How do you grip a surface where small hydrophobic patches sit among charged side chains and exposed backbone? Covering the patches means displacing water from their polar neighbors, which then need new partners. That is the problem at this site on a siderophore-interacting protein C-terminal domain-containing protein from Curtobacterium.

The target sequence is: MPYRCAMARTRRQPSERVLVAGSARDLPEIRRQLLELPDDAYGQVFVEVAVDEEVRILPAPPGVAVTWLVRSTRASRVATLAFADHGEVLAEAVTAWAGEWCVVGCEPCTSVWIGCAESAWVERARSVVQLELDDAGQHVEIGG

The starting design, a 91-residue minibinder, is: MRKFSEEELEAIPRIVELARKLRENPDDEEAYREIARIFLEIAKKYGLEEALAFFKYLKKSIPDLMKSLFEAKRRFGGRPSFFTAYIILAR

The predicted pose of the binder on its target:
Amino acid sequence: MPYRCAMARTRRQPSERVLVAGSARDLPEIRRQLLELPDDAYGQVFVEVAVDEEVRILPAPPGVAVTWLVRSTRASRVATLAFADHGEVLAEAVTAWAGEWCVVGCEPCTSVWIGCAESAWVERARSVVQLELDDAGQHVEIGG
Amino acid sequence: MRKFSEEELEAIPRIVELARKLRENPDDEEAYREIARIFLEIAKKYGLEEALAFFKYLKKSIPDLMKSLFEAKRRFGGRPSFFTAYIILAR
């Protein structure tokens, strides 16, 4: 029994909201994930690189913001380091994202992927983000 | 118990007013942009950790209004962002 809801060719499915975050080493995986997203996906990509010269074109759906995080231009919390440590800016970025988007009673994020697995900064941030997701009732396991 | 600055606490009535506007009219882009500006200013002045703690306090204290803000955020695609803009601008 067809209904008028089929007359609206708009995307009735909820748009996918995603977080994809990683370092330059993760770019092949990040690119693969972005190519698999539907055109109406929205969300955030963070890619941490050491220097501006590592920034490159990374295609994504128009609703997905791609932000490059360049460590060489950022101060580190570690006093002995000349600039941000590997994963330090990325960890801060995903933590900020989680604080902003994890709200109780709101539509859950479709997927969260956080690479840069070798970084202790990111490992701690992954735990924080998972707690924010759990506290908001979103029940999304973090890939990476 | 986290202590917030006098400036942060004084911003709450304005944030509440703007969130109520967004509850009544989710397309009120000016209200959304002003809220984002307030959070960005707090992050710039007090740092990201403080701004996130303040935001978390609001999520607990005025949850229905923060849900309204979230729905408006979804309509604007999260643009401008509250705190990721700070990350982009920080040097």

All structures and outcomes here are computed, so read them as predictions rather than measurements. Each candidate adds binder substitutions to the parent, meaning the best design so far, and is compared with it.

## Candidate 1

With P63L/T84I/I88A, the modeled complex seems more tightly bound. On binder helix 5, T84 packs only against target F46, whereas I84 also reaches target W97 and E100 and makes a backbone hydrogen bond to the latter. Isoleucine plausibly suits this aromatic patch better than polar threonine, though its effect isn't isolated.

Binder L63, on helix 4, grazes target V103 and V104, where proline had no stable contact. A88 gives up most of the packing against target T67, and binder E49 loses its salt bridge to target R77. All three substitutions carry forward.

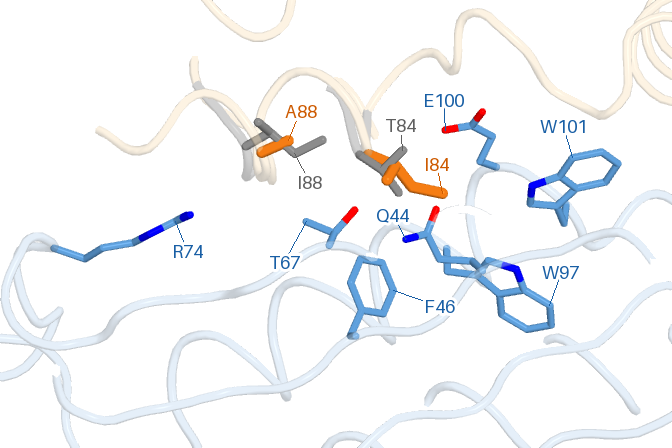
T84I and I88A near target F46, T67, W97 and E100, with old side chains gray, new ones orange and target residues blue. In every panel, a dashed line is a polar contact in that particular model; the description keeps to bonds found in a majority of the models.

## Candidate 2

Swapping in L52W/F70D is predicted to give a far weaker binder. In the parent, L52 on helix 3 lies against target A96 and G99, while F70 on helix 4 covers target W101, V103 and C106. The candidate has no reliable bound arrangement, so extra bulk at 52 and charge on a hydrophobic patch are only suspects.

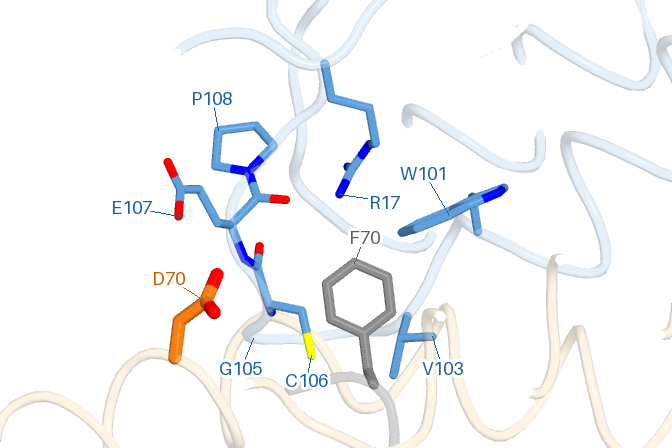
F70D laid onto the parent's pose, near target R17, W101, V103 and C106.

## Candidate 3

Under K59S/F70R/R74M, the predicted interface becomes much weaker. Binder K59, on helix 3, hydrogen bonds to the backbone of target G99 and C102, and serine is probably too short to follow. R70 keeps target W101 and C106 but loses V103. On helix 4, M74 trades a salt bridge to target E107 and a hydrogen bond to Q13 for packing against P14 and Y42. The whole binder also shifts.

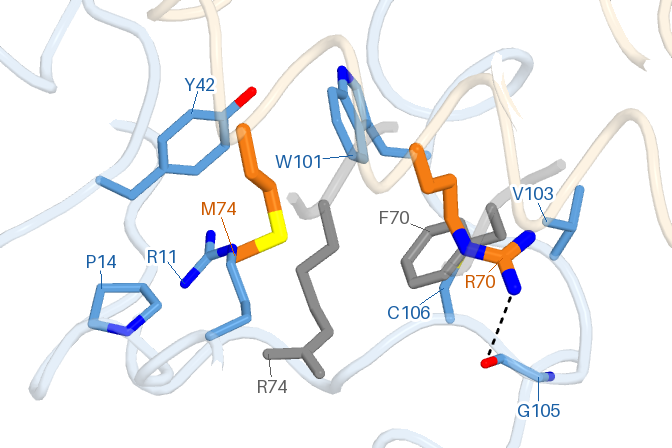
R74M and F70R with target P14, Y42, W101 and C106.

## Candidate 4

The binder with F55Y/I87V is predicted to outbind the parent. The local contacts don't explain why: Y55 on helix 3 still rests on target G99 and E100, and V87 on helix 5 keeps the packing against target E92 and A93 and the backbone hydrogen bond to target R74.

Elsewhere, binder K56 gains a salt bridge to target E132, and binder A88 a backbone hydrogen bond to target R74, perhaps reflecting subtly better seating. This becomes the parent.

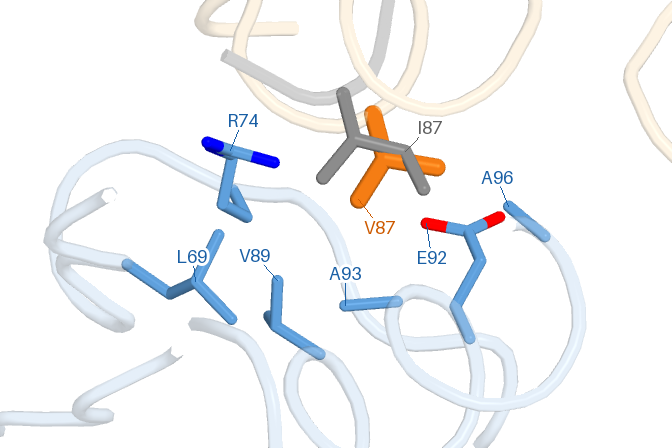
I87V beside target R74, E92 and A93.

## Candidate 5

The computed outcome of F70I/K73L/L89H is a large loss in target engagement. Binder K73, on helix 4, packs against target E100 and W101 while pairing with E100's charge. Leucine keeps the packing but cannot form the salt bridge, and binder I84 also loses its hold on that glutamate. I70 loses target W101, while binder loop position 89 only brushes target R74 either way.

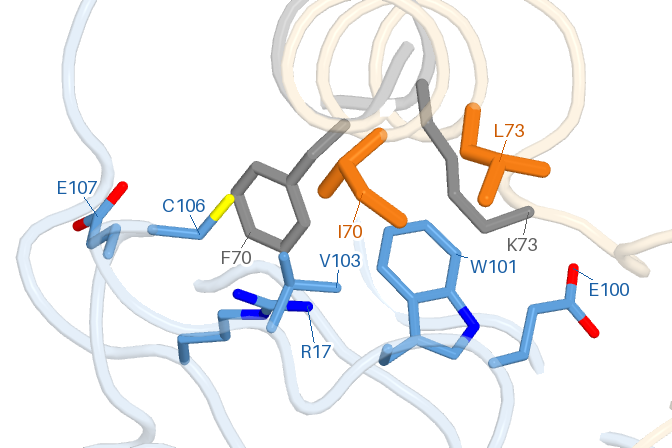
F70I and K73L with target E100, W101, V103 and C106.

## Candidate 6

After K59R/R91Y, the predicted affinity is much lower. R59 keeps the positive charge but lies against target V103 instead of bonding to the backbone of G99 and C102, suggesting that geometry matters here. At the binder's C-terminus, Y91 removes a like-charge approach to target R74, but also the salt bridge to target E92.

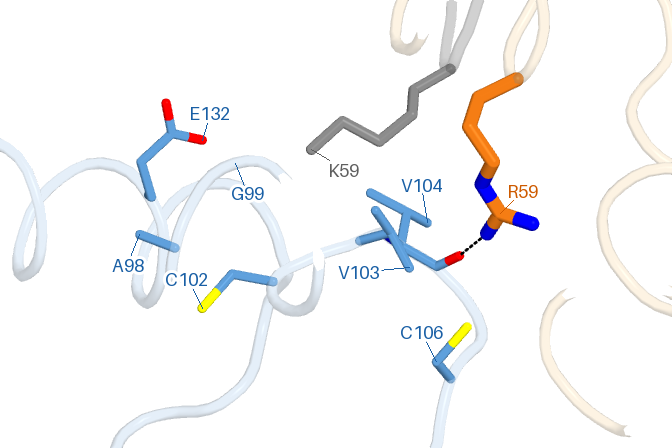
K59R near target G99, C102 and V103.

## Candidate 7

With K73H/V87D/A90P, the modeled complex seems far more loosely bound. H73 offers target E100 a hydrogen bond in place of a salt bridge, and binder F83 and I84 lose their backbone bonds to it. D87 gains a salt bridge to target R74 but gives up valine's packing and backbone bond, apparently a poor trade. Binder loop position 90 remains marginal.

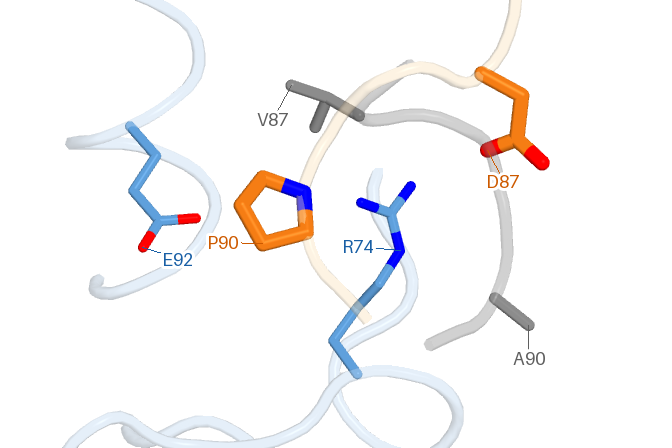
V87D and A90P near target R74 and E92, with the old binder laid onto the new pose.

## Candidate 8

Swapping in F70E/I84T is expected to leave a much weaker binder. E70 finds a salt bridge to target R17 and a hydrogen bond to the backbone of E107, but abandons W101 and V103. T84 keeps only target F46, losing W97 and E100. The new polar contacts seemingly cannot replace the hydrophobic packing.

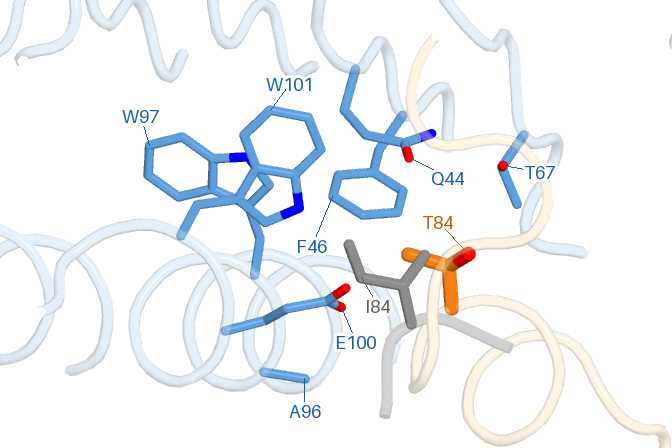
I84T beside target F46, W97 and E100.

## Candidate 9

Under L48M/K73R, the computed interface becomes far weaker. Both substitutions look conservative, yet the binder can no longer be placed with confidence. The parent's L48, on helix 3, packs against target E92 and A96, and its K73 pairs with target E100. Without trustworthy new contacts, the cause stays open.

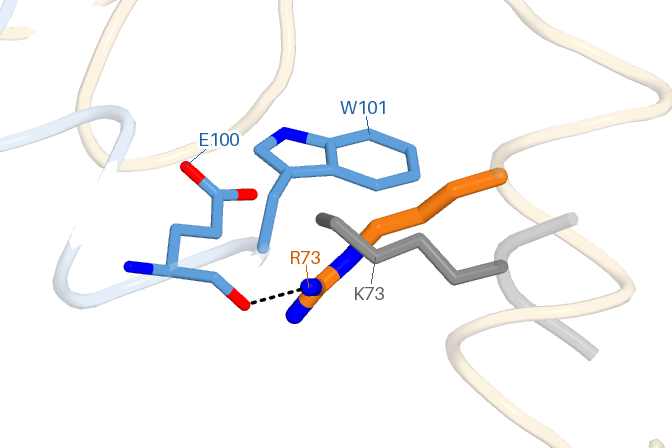
K73R with target E100 and W101.

## Candidate 10

The binder with F70I/A88E roughly matches the parent in predicted binding. I70 covers target W101, V103 and C106 as phenylalanine does, so an aromatic ring may not be essential. E88 exchanges the backbone bond to target R74 for packing and a hydrogen bond with target T67. The two effects could offset each other, and neither substitution is kept.

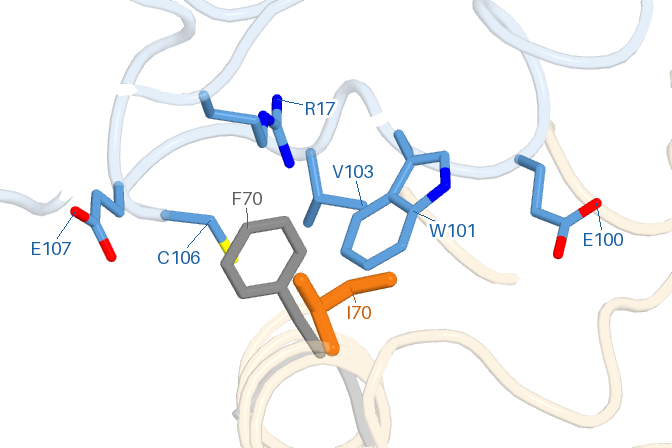
F70I with target W101, V103 and C106.

## Candidate 11

For L52W/A88Q, the predicted outcome is a large loss of engagement. Binder L52 sits on target T95 and A96, while tryptophan leaves A96 and spreads to G99, V128 and E132. Q88 packs against target T67 but drops the backbone bond to target R74. Binder F70 and I84 also lose some packing, so the bulky ring may disturb the fit elsewhere.

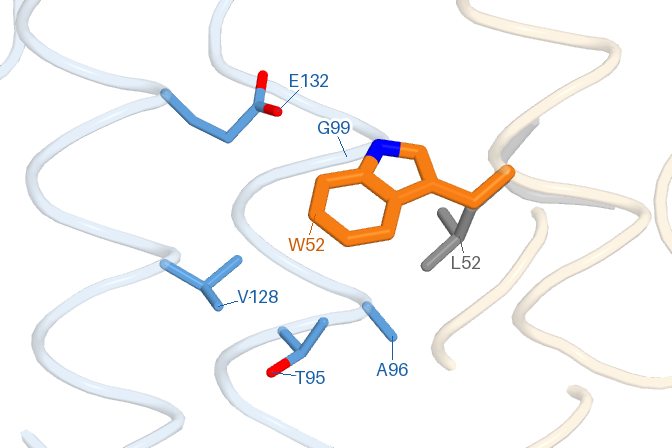
L52W near target T95, A96, G99, V128 and E132.

## Candidate 12

After L48R/Y55K/A88V, the expected affinity is far lower, and no dependable pose emerges. The parent's L48 and Y55 pack against target E92 and E100, respectively, and its A88 bonds to target R74. Adding positive charge near glutamates may not repay the disruption of that packing, but this is conjecture.

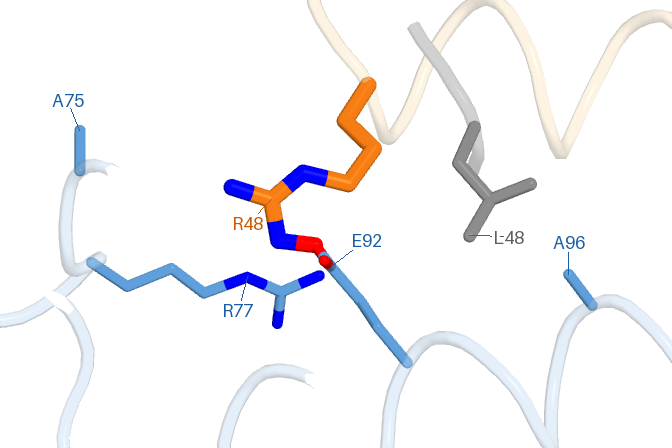
L48R with target A75, R77, E92 and A96.

## Candidate 13

With K59Q/R74L, the modeled complex seems more loosely bound. Q59 rests on target V103 without lysine's hydrogen bonds to the backbone. Binder L74 packs against target Y42 and W101 but forfeits the salt bridge to E107. Both replace a charged interaction with packing, which appears to be worth less here.

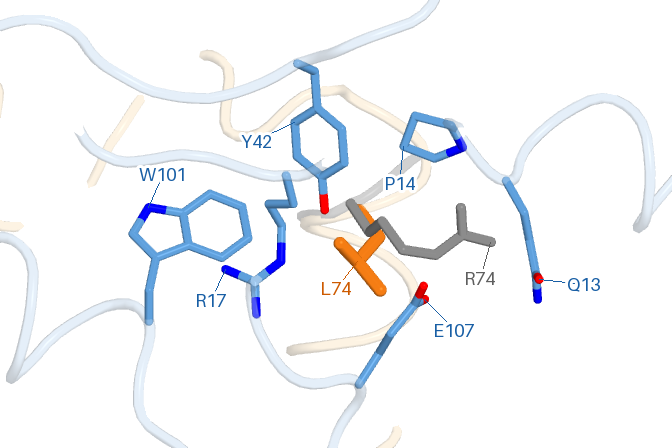
R74L with target Y42, W101 and E107.

## Candidate 14

Swapping in F70L/K73N gives a far weaker binder in the prediction. L70 keeps target V103 and C106 but loses W101, while N73 touches target W101 but no longer E100. Binder F82 and I84 lose their backbone bonds to that glutamate too. As in candidates 5 and 7, this hints that binder K73 helps orient target E100 toward helix 5.

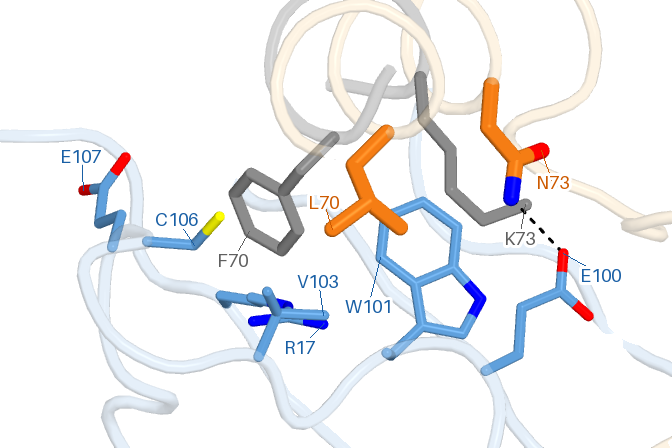
F70L and K73N near target E100, W101, V103 and C106.

## Candidate 15

Under E49P/K56Y, the modeled interface becomes weaker. On binder helix 3, E49 only skims target R77, while K56 forms a salt bridge with target E132. Neither replacement makes a lasting contact. Binder L52 also lifts off target T95 and A96, possibly because proline perturbs the helix.

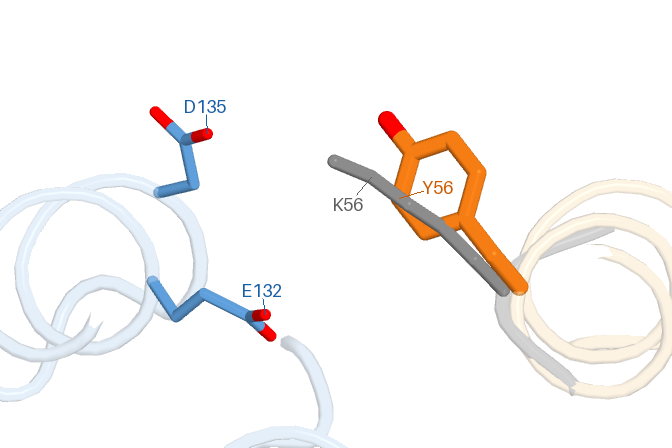
K56Y near target E132 and D135.

## Candidate 16

The binder with L52E/K73I/F83M is predicted to fall far short of the parent. It has no credible pose, so only the old contacts offer clues. L52E puts charge where leucine meets target T95 and A96, K73I removes the charge partner of target E100, and F83M alters a helix 5 residue that packs against target A96 and E100.

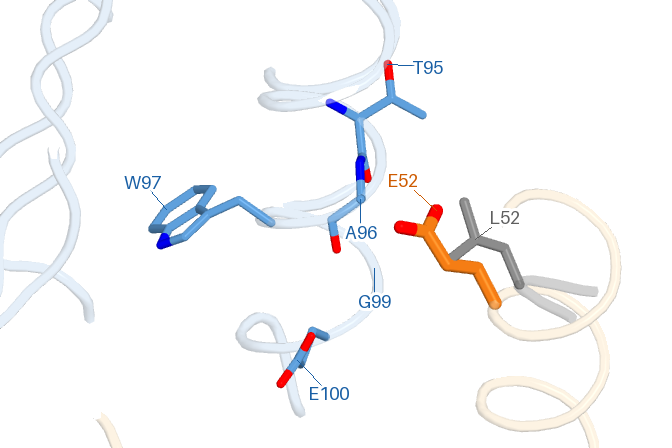
L52E laid onto the parent's pose, near target T95, A96 and G99.

## Candidate 17

After L48I/K59N/K73R, the computed affinity is much lower. I48 only grazes target E92 and A96, N59 touches target V103 instead of bonding to the backbone, and the binder shifts position. R73 retains the packing and salt bridge with target E100, so preserving that pair is evidently not enough.

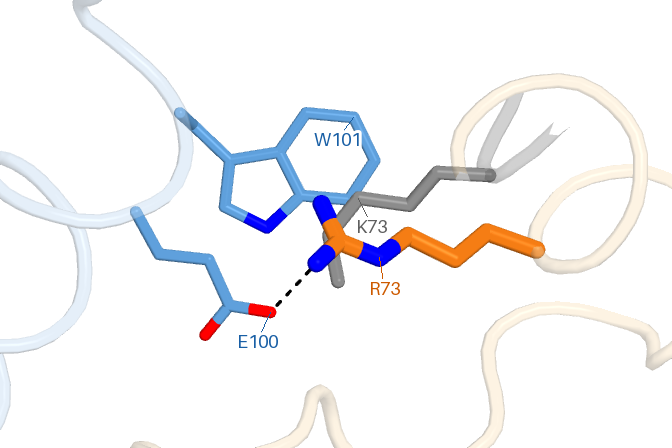
K73R beside target E100 and W101.

## The resulting design

Candidate 4 is the best overall. It carries F55Y/P63L/T84I/I87V/I88A and is predicted to bind far better than the start, with a confidently modeled interface.

Its sequence is: MRKFSEEELEAIPRIVELARKLRENPDDEEAYREIARIFLEIAKKYGLEEALAFYKYLKKSILDLMKSLFEAKRRFGGRPSFFIAYVALAR

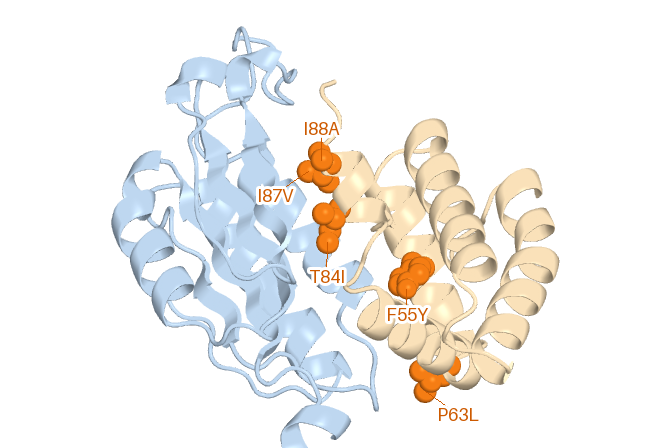
The final complex, with the target pale blue, the binder pale orange and side chains that differ from the start as orange spheres.

The predictions favor a binder organized around target E100, with backbone hydrogen bonds from binder F82, F83 and I84 and a salt bridge from binder K73. They also favor lysine at binder 59, the only residue tried there that bonds to the backbone of target G99 and C102. Further out, binder K56, R74 and R91 pair with target E132, E107 and E92, respectively.

For packing, they favor leucines at binder 48 and 52 and an aromatic residue at 55 along the target helix, isoleucine at 84 against target F46 and W97, and a hydrophobic residue at 70 spanning target W101, V103 and C106. Compact side chains at binder 87 and 88 go with backbone bonds to target R74.

Since substitutions always come in groups, these preferences are inferences. With that caveat, the predictions argue against charge at binder 48, 52, 55, 70 or 87, tryptophan at 52, proline at 49, and replacing binder K59 or K73, even with arginine.